How can a small protein hold a surface where oily leucine and isoleucine side chains lie beside asparagines and exposed backbone? Nonpolar groups favor burial, while polar groups need new hydrogen-bond partners when they shed water. This site on ATP phosphoribosyltransferase from Brachyspira hyodysenteriae poses that problem for a 72-residue minibinder. All structures and outcomes here are computed, and none has been tested experimentally.

Target sequence: MINIALPKGRLVNKVYTLFEKIGYENKELLEDNRKLVFENKDKNVRYLIVKPSDVGIYVEKGVADIGIVGKDILLENNHDVYELLDLKFGKCRVCMASVNGYKEDIERRLRVATKYVNISKNYFNSINRDVEIIKLNGSIELAPILNLSDVIVDIVETGSTLRENNLTVIKEIIDYISARLIVNKVSYKFKNDLIKTIIKNIEEVL

Starting binder: QPYLTPAILREIFNKLYRMAKRGNAEAQRQYDYLYDRYGSDDYARRDENGDDFDEDEDEDLLRILRAFFRQQ

The two are predicted to dock like this:
């Protein structure tokens, strides 16, 4: 039995399409229900539907053998896992943004609202910018609008959400983020043949 | 305040209304304050079918609004 952690939200439809192409599908994955665990008995796999931020933890701790998660989460949390494939979908960027017409005052400590604390720390340290990081999990776009922060750091796909909220990208911090396949290190050792078969099947349809 | 559009106000009112219905007393107070200052029937809450509850996201909205109100 291989346990696979899948992320709720923006990646789920692409992931389902991928598993359908390789014959690992479970029709219930796309149904609007509250069920969080699904099986494909023919392929001896079980799917665990979790928050994107938790996929890495599930794989690191061995609750899942395999996980699919955005590179943004892997860069932010640096989980102790093997990253074995770029799945080439779920593409986005990590950007610094603020209100239209924003003008930075380099003489003042910059207030940065983000859920990506570590990515933000690394970037601003690399350019020697003194910042205050304000961690938010939601409503991030409101922070500069309501003057909790000067800027935000967040993922940006098309930019439509930013434009709808009268925000503009100031700087592209990471220009390429995509969905990645990750594997538990112990599982890779003891379930190697099963995991390699899944990886090979995925690679052939990328 | 030029960035606080009617659409953004409506979103904020809807979120605060759902939080207040779940018993959040601070959300009720923030709702009432915003309504007194910016409210009209056009911005009044109309959508009781809420988003999935997420306590961390609710608290983040309240934190943002507390900072905003301190500037008033």
């Amino acid at each position: 039995m291989i346990n696979i952690a899948l992320p709720k939200g923006r990646l789920v439809n692409k992931v389902y399409t991928l598993f359908e192409k390789i014959g690992y599908e479970n029709k219930e994955l796309l149904e609007d229900n509250r069920k969080l665990v699904f099986e494909n008995k023919d392929k001896n796999v079980r799917y665990l539907i979790v928050k994107p931020s938790d996929v890495g933890i599930y794989v690191e701790k061995g609750v899942a053998d395999i996980g699919i998660v955005g590179k943004d989460i892997l860069l932010e949390n640096n989980h102790d896992v093997y990253e074995l494939l770029d799945l080439k979908f779920g593409k986005c960027r990590v950007c610094m943004a603020s209100v239209n017409g924003y003008k930075e005052d380099i003489e003042r400590r910059l207030r940065v609202a983000t859920k990506y604390v570590n990515i933000s720390k690394n970037y601003f340290n690399s350019i020697n910018r003194d910042v205050e990081i304000i961690k938010l999990n939601g409503s991030i776009e409101l922070a500069p609008i309501l003057n909790l922060s000067d800027v935000i750091v967040d993922i940006v796909e098309t930019g439509s959400t930013l434009r709808e909220n009268n925000l503009t990208v100031i700087k592209e911090i990471i220009d390429y983020i995509s969905a990645r396949l990750i594997v538990n290190k112990v599982s890779y050792k003891f379930k190697n043949d099963l995991i390699k078969t899944i990886i090979k099947n995925i690679e052939e349809v990328l | 305040q030029p960035y606080l559009t009617p659409a953004i106000l409506r979103e904020i009112f809807n979120k605060l209304y759902r939080m207040a219905k779940r018993g959040n007393a601070e959300a009720q107070r923030q709702y009432d304050y915003l309504y007194d200052r910016y409210g009209s029937d056009d911005y009044a809450r109309r959508d009781e079918n809420g988003d999935d509850f997420d306590e961390d996201e609710d608290e983040d909205l309240l934190r943002i609004l507390r900072a905003f109100f301190r500037q008033q």

Each variant is compared with the template, the best design so far. Target residues are always marked as such; all others are the binder's.

## Variant 1

Problem: If we make Y3M and F68Y, do we lose affinity?

Solution: Yes, predicted affinity falls. Loop residue Y3 rests against target V99 and I145, whereas methionine finds no steady partner. Y68 still meets target L146, so losing the ring at position 3 is the likelier cause. A new hydrogen bond from K15 to target S139 does not compensate.

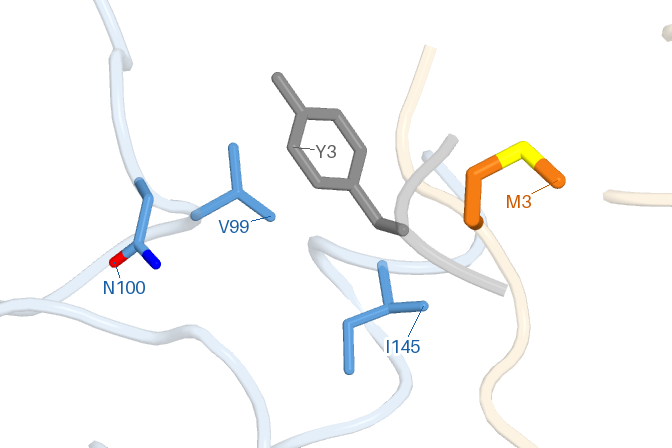
Y3M beside target V99, N100 and I145, with the old side chain gray, the new one orange and target residues blue. The close-ups each come from a single predicted structure, whose polar contacts are dashed; the description keeps to bonds found in a majority of the models.

## Variant 2

Problem: What do D60L and Q71I do to affinity?

Solution: They sharply reduce predicted affinity, leaving no reliable binding pose. In helix 3, D60 hydrogen-bonds to the backbone of target N137 and G138, and Q71 to target N147. Hydrocarbon side chains cannot make these bonds, which probably explains the loss.

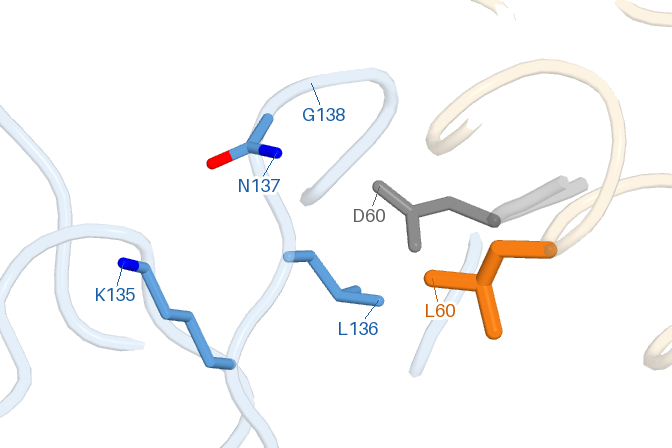
D60L beside target K135, L136, N137 and G138.

## Variant 3

Problem: State how D56F and R63V alter the interaction.

Solution: The modelled interaction is greatly diminished, and the binder's placement becomes uncertain. D56 only grazes target N137, but R63 hydrogen-bonds to the backbone of target K135. Losing that donor may be responsible, as may adding a bulky ring beside a polar loop.

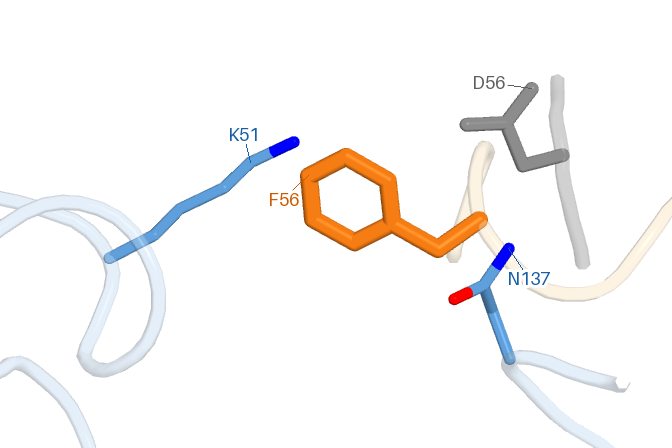
D56F, laid onto the template's pose, near target K51 and N137.

## Variant 4

Problem: Could L4I and F68R cost the binder some grip?

Solution: Yes, the predicted grip loosens drastically, with no dependable pose. L4 and F68 both lean on target L146. Changing one's branching and giving the other a charge plausibly spoils this nonpolar cluster.

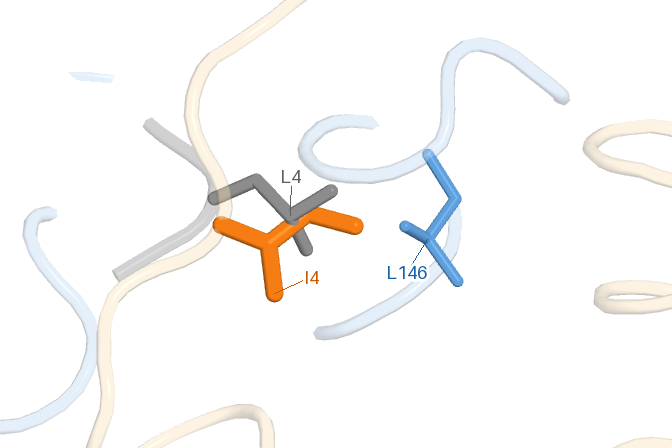
L4I beside target L146.

## Variant 5

Problem: Could I8L and D56Q boost binding?

Solution: No, they are predicted to reduce it. Position 8, in helix 1, shifts from target I145 to target L142, and Y3 loses its packing. Q56 gains contact with target N137, but apparently too little to offset the disturbance.

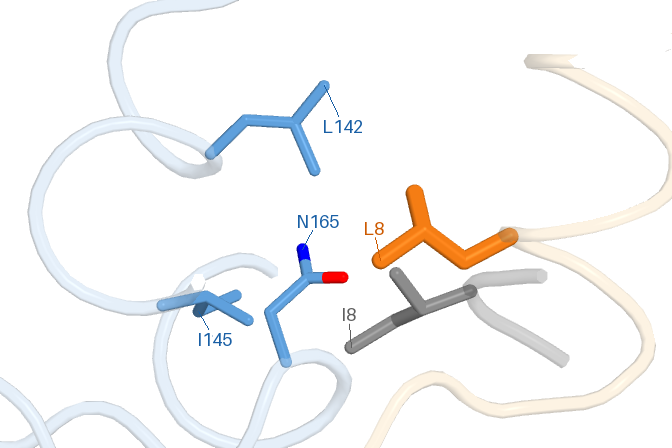
I8L among target L142, I145 and N165.

## Variant 6

Problem: Any binding penalty from I8N and R63E?

Solution: Yes, a large predicted penalty, and no convincing complex. Asparagine puts a polar amide where I8 covers target I145, and glutamate cannot donate arginine's hydrogen bond to the backbone of target K135. Either substitution could be responsible.

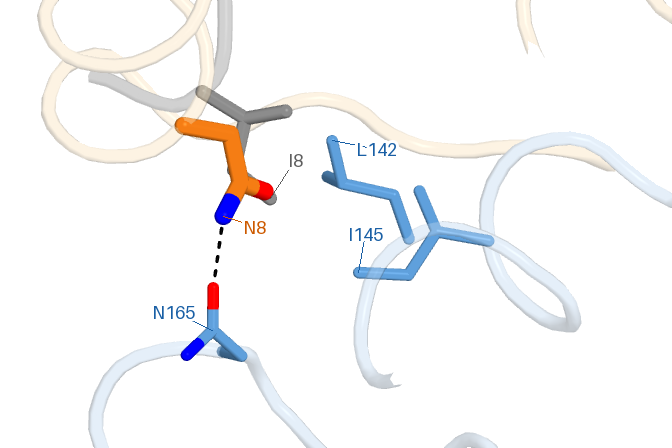
I8N among target L142, I145 and N165.

## Variant 7

Problem: If we make E11R and D56E, do we lose affinity?

Solution: No, we gain predicted affinity, and this becomes the template. E11 has no steady partner, whereas R11 hydrogen-bonds to target N165. E56 turns a glancing contact with target N137 into a hydrogen bond. Longer reach may help at both positions.

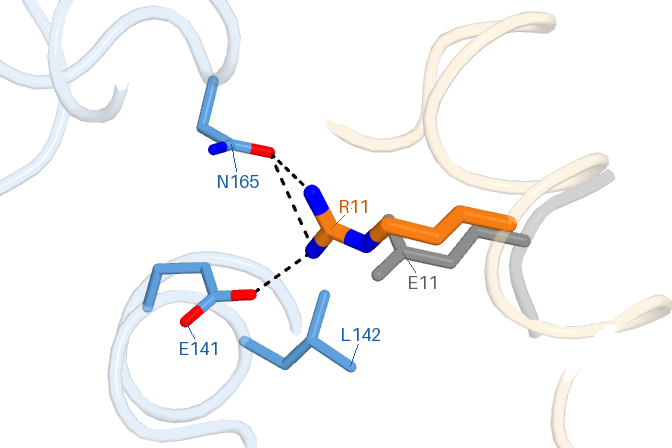
E11R near target E141, L142 and N165.

## Variant 8

Problem: What do R29A and D52E do to affinity?

Solution: They leave predicted affinity about level, so the template stays. Neither position 29, in helix 2, nor loop position 52 steadily touches the target before or after.

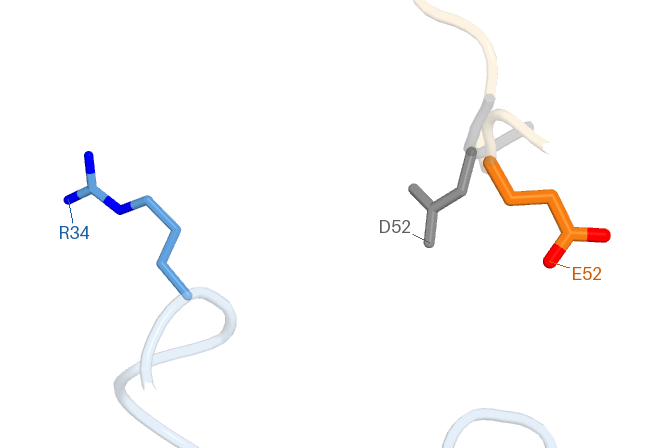
D52E near target R34.

## Variant 9

Problem: State how I12T and E57L alter the interaction.

Solution: The predicted interaction is severely diminished, and the binder cannot be placed reliably. I12 lies against target L142, and E57 against target N137 and G138. Threonine probably covers the leucine less well, while L57 may suit the polar loop poorly.

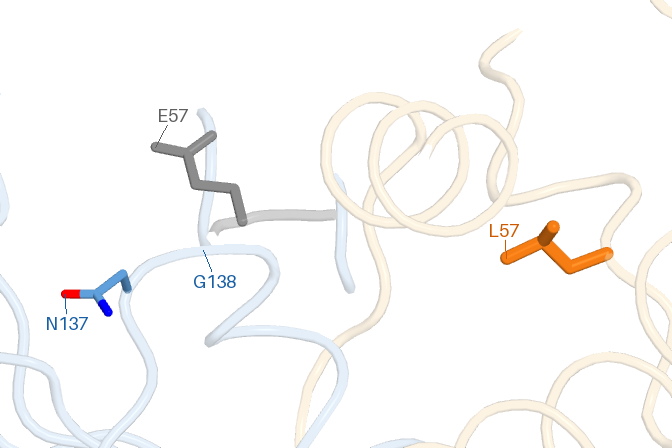
E57L, laid onto the template's pose, beside target N137 and G138.

## Variant 10

Problem: Could A67H and F69I cost the binder some grip?

Solution: No, the modelled grip tightens, and both substitutions join the template. A67 scarcely reaches target L148; histidine presses against it and hydrogen-bonds to the backbone of target N147, while Q71 loses its own bond to that backbone. Position 69 has no steady contact either way, so H67 seems the likelier contributor, though it is not tested alone.

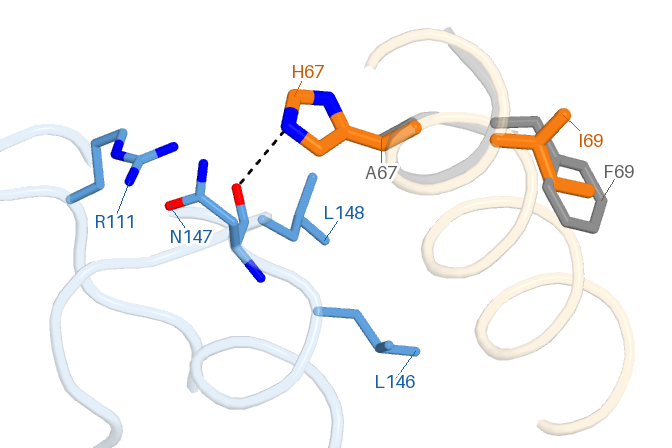
A67H and F69I with target R111, L146, N147 and L148.

## Variant 11

Problem: Could T5S and R11H boost binding?

Solution: No, binding is expected to weaken. Histidine, perhaps too short, loses arginine's bond to target N165, and serine gives up a faint contact with target N166. Y3 also loses its packing and the hydrogen bond it makes in the template to the backbone of target N100.

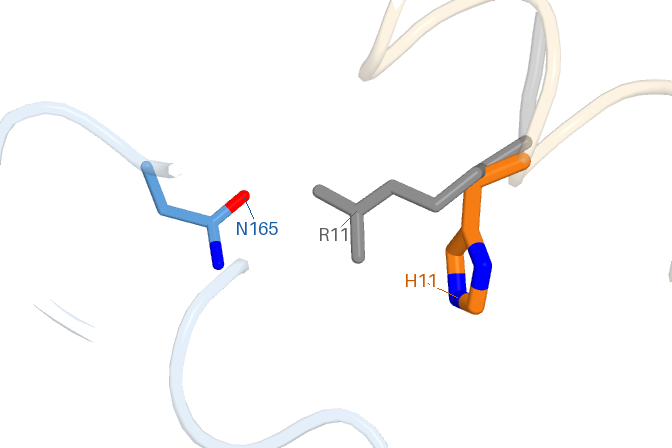
R11H near target N165.

## Variant 12

Problem: Any binding penalty from Q1N and L65V?

Solution: None; the prediction is a bonus, and both enter the template. Unlike Q1, N1 hydrogen-bonds to the backbone of target I145. The smaller V65 keeps only a trace of leucine's contact with target L146, so the new bond may outweigh the lost packing.

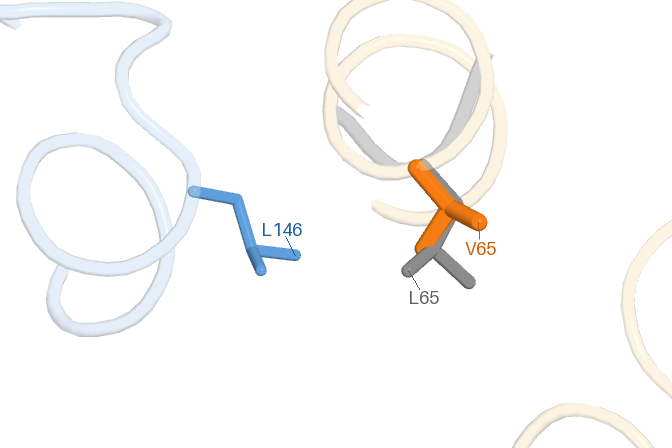
L65V beside target L146.

## Variant 13

Problem: If we make Y3F and D54L, do we lose affinity?

Solution: Yes, computed affinity falls, despite a new salt bridge between E56 and target K51. Phenylalanine keeps the ring packing but loses the bond to the backbone of target N100. This suggests that tyrosine's hydroxyl matters, although position 54, without steady target contacts, could act indirectly.

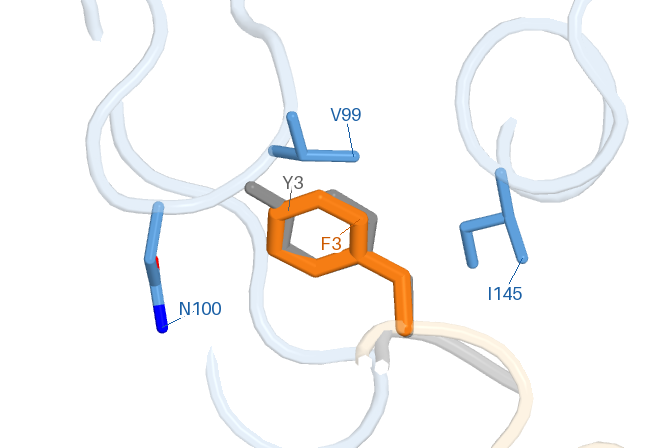
Y3F beside target V99, N100 and I145.

## Variant 14

Problem: What do Y43T and D51P do to affinity?

Solution: They leave predicted affinity much the same, and neither is kept. Both loop positions lack steady target contacts before and after. K15 gains a hydrogen bond to target S139, without evident benefit.

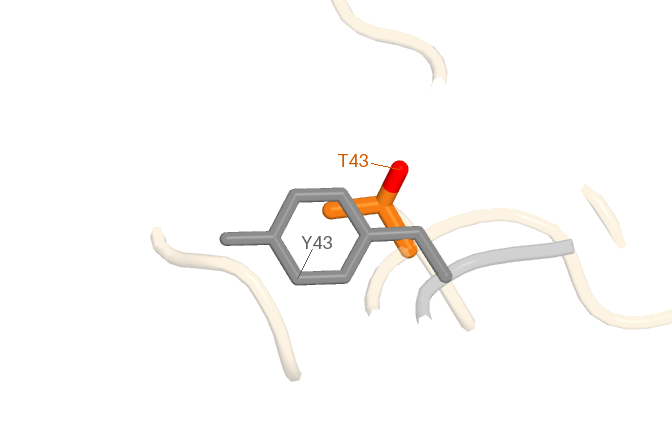
Y43T, with no target residue close enough to draw.

## Variant 15

Problem: State how Y3S and T5L alter the interaction.

Solution: The computed interaction is diminished. Serine loses all of tyrosine's contacts, and N1 loses its bond to the backbone of target I145. L5 sits more fully against target N166 than threonine does, but this seems a poor exchange.

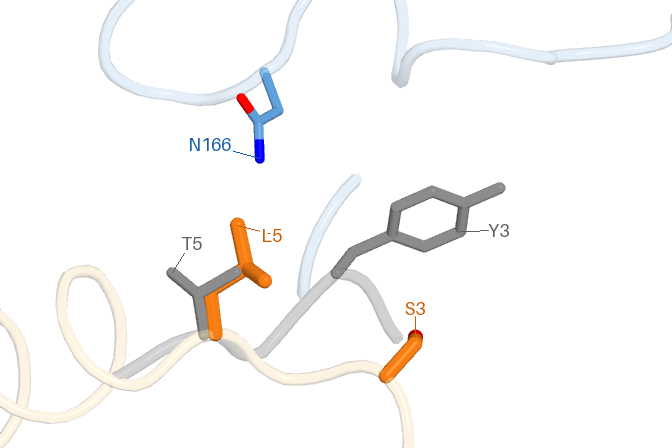
Y3S and T5L near target N166, with the template laid onto the new pose.

## Variant 16

Problem: Could D42E and Y43T cost the binder some grip?

Solution: No, the predicted grip stays about as before, and the template is unchanged. Neither the old nor the new loop residues engage the target steadily, which probably explains the tolerance.

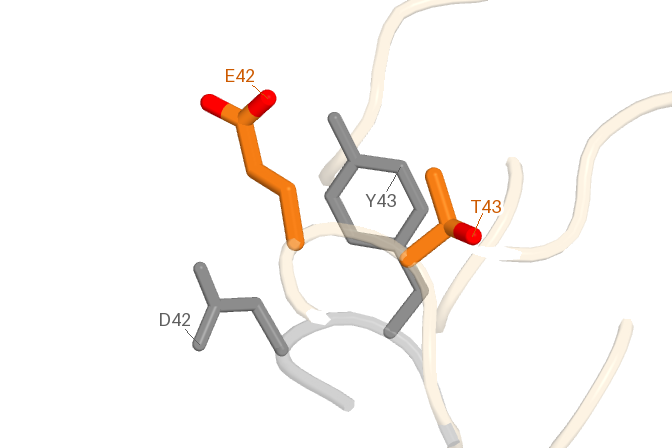
D42E and Y43T, with no target residue close enough to draw.

## What the target wants

The best design is variant 12, which carries Q1N, E11R, D56E, L65V, A67H and F69I. It has a confidently modelled interface and is predicted to bind far better than the start.

Final binder: NPYLTPAILRRIFNKLYRMAKRGNAEAQRQYDYLYDRYGSDDYARRDENGDDFDEEEDEDLLRIVRHFIRQQ

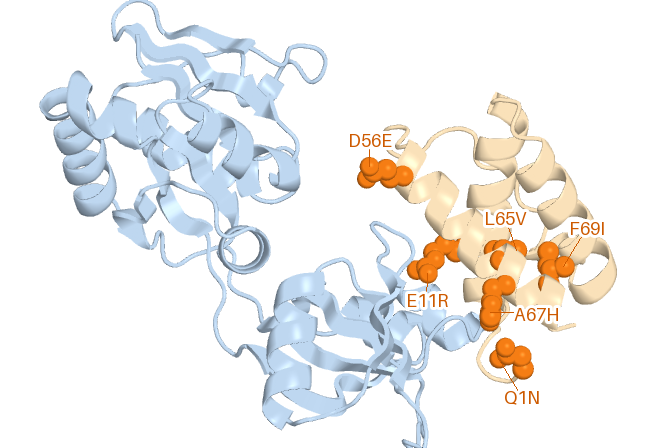
The final complex, with the target pale blue, the binder pale orange and side chains that differ from the start as orange spheres.

The predictions favor a nonpolar center: L4, I8, I12, I64 and F68 covering target L142, I145 and L146. I64 reaches widely across the site, though no variant tests it. Beside this center, they favor rings that both pack and hydrogen-bond: Y3 at target V99, N100 and I145, and H67 at target N147 and L148.

Around the rim, they favor polar partners: D60 and R63 for the backbone of target K135, N137 and G138, with E57 alongside; a long donor, R11, for target N165; and N1 for the backbone of target I145. E56 is less certain, since its bond to target N137 does not persist in the final model.

Because substitutions come in pairs, individual roles remain inferences. The predictions nevertheless discourage replacing Y3, reshaping the nonpolar center at positions 4 and 8, making it polar, or trading the rim's hydrogen-bonding side chains for hydrocarbons. Variants that change only positions away from the interface offer little predicted gain.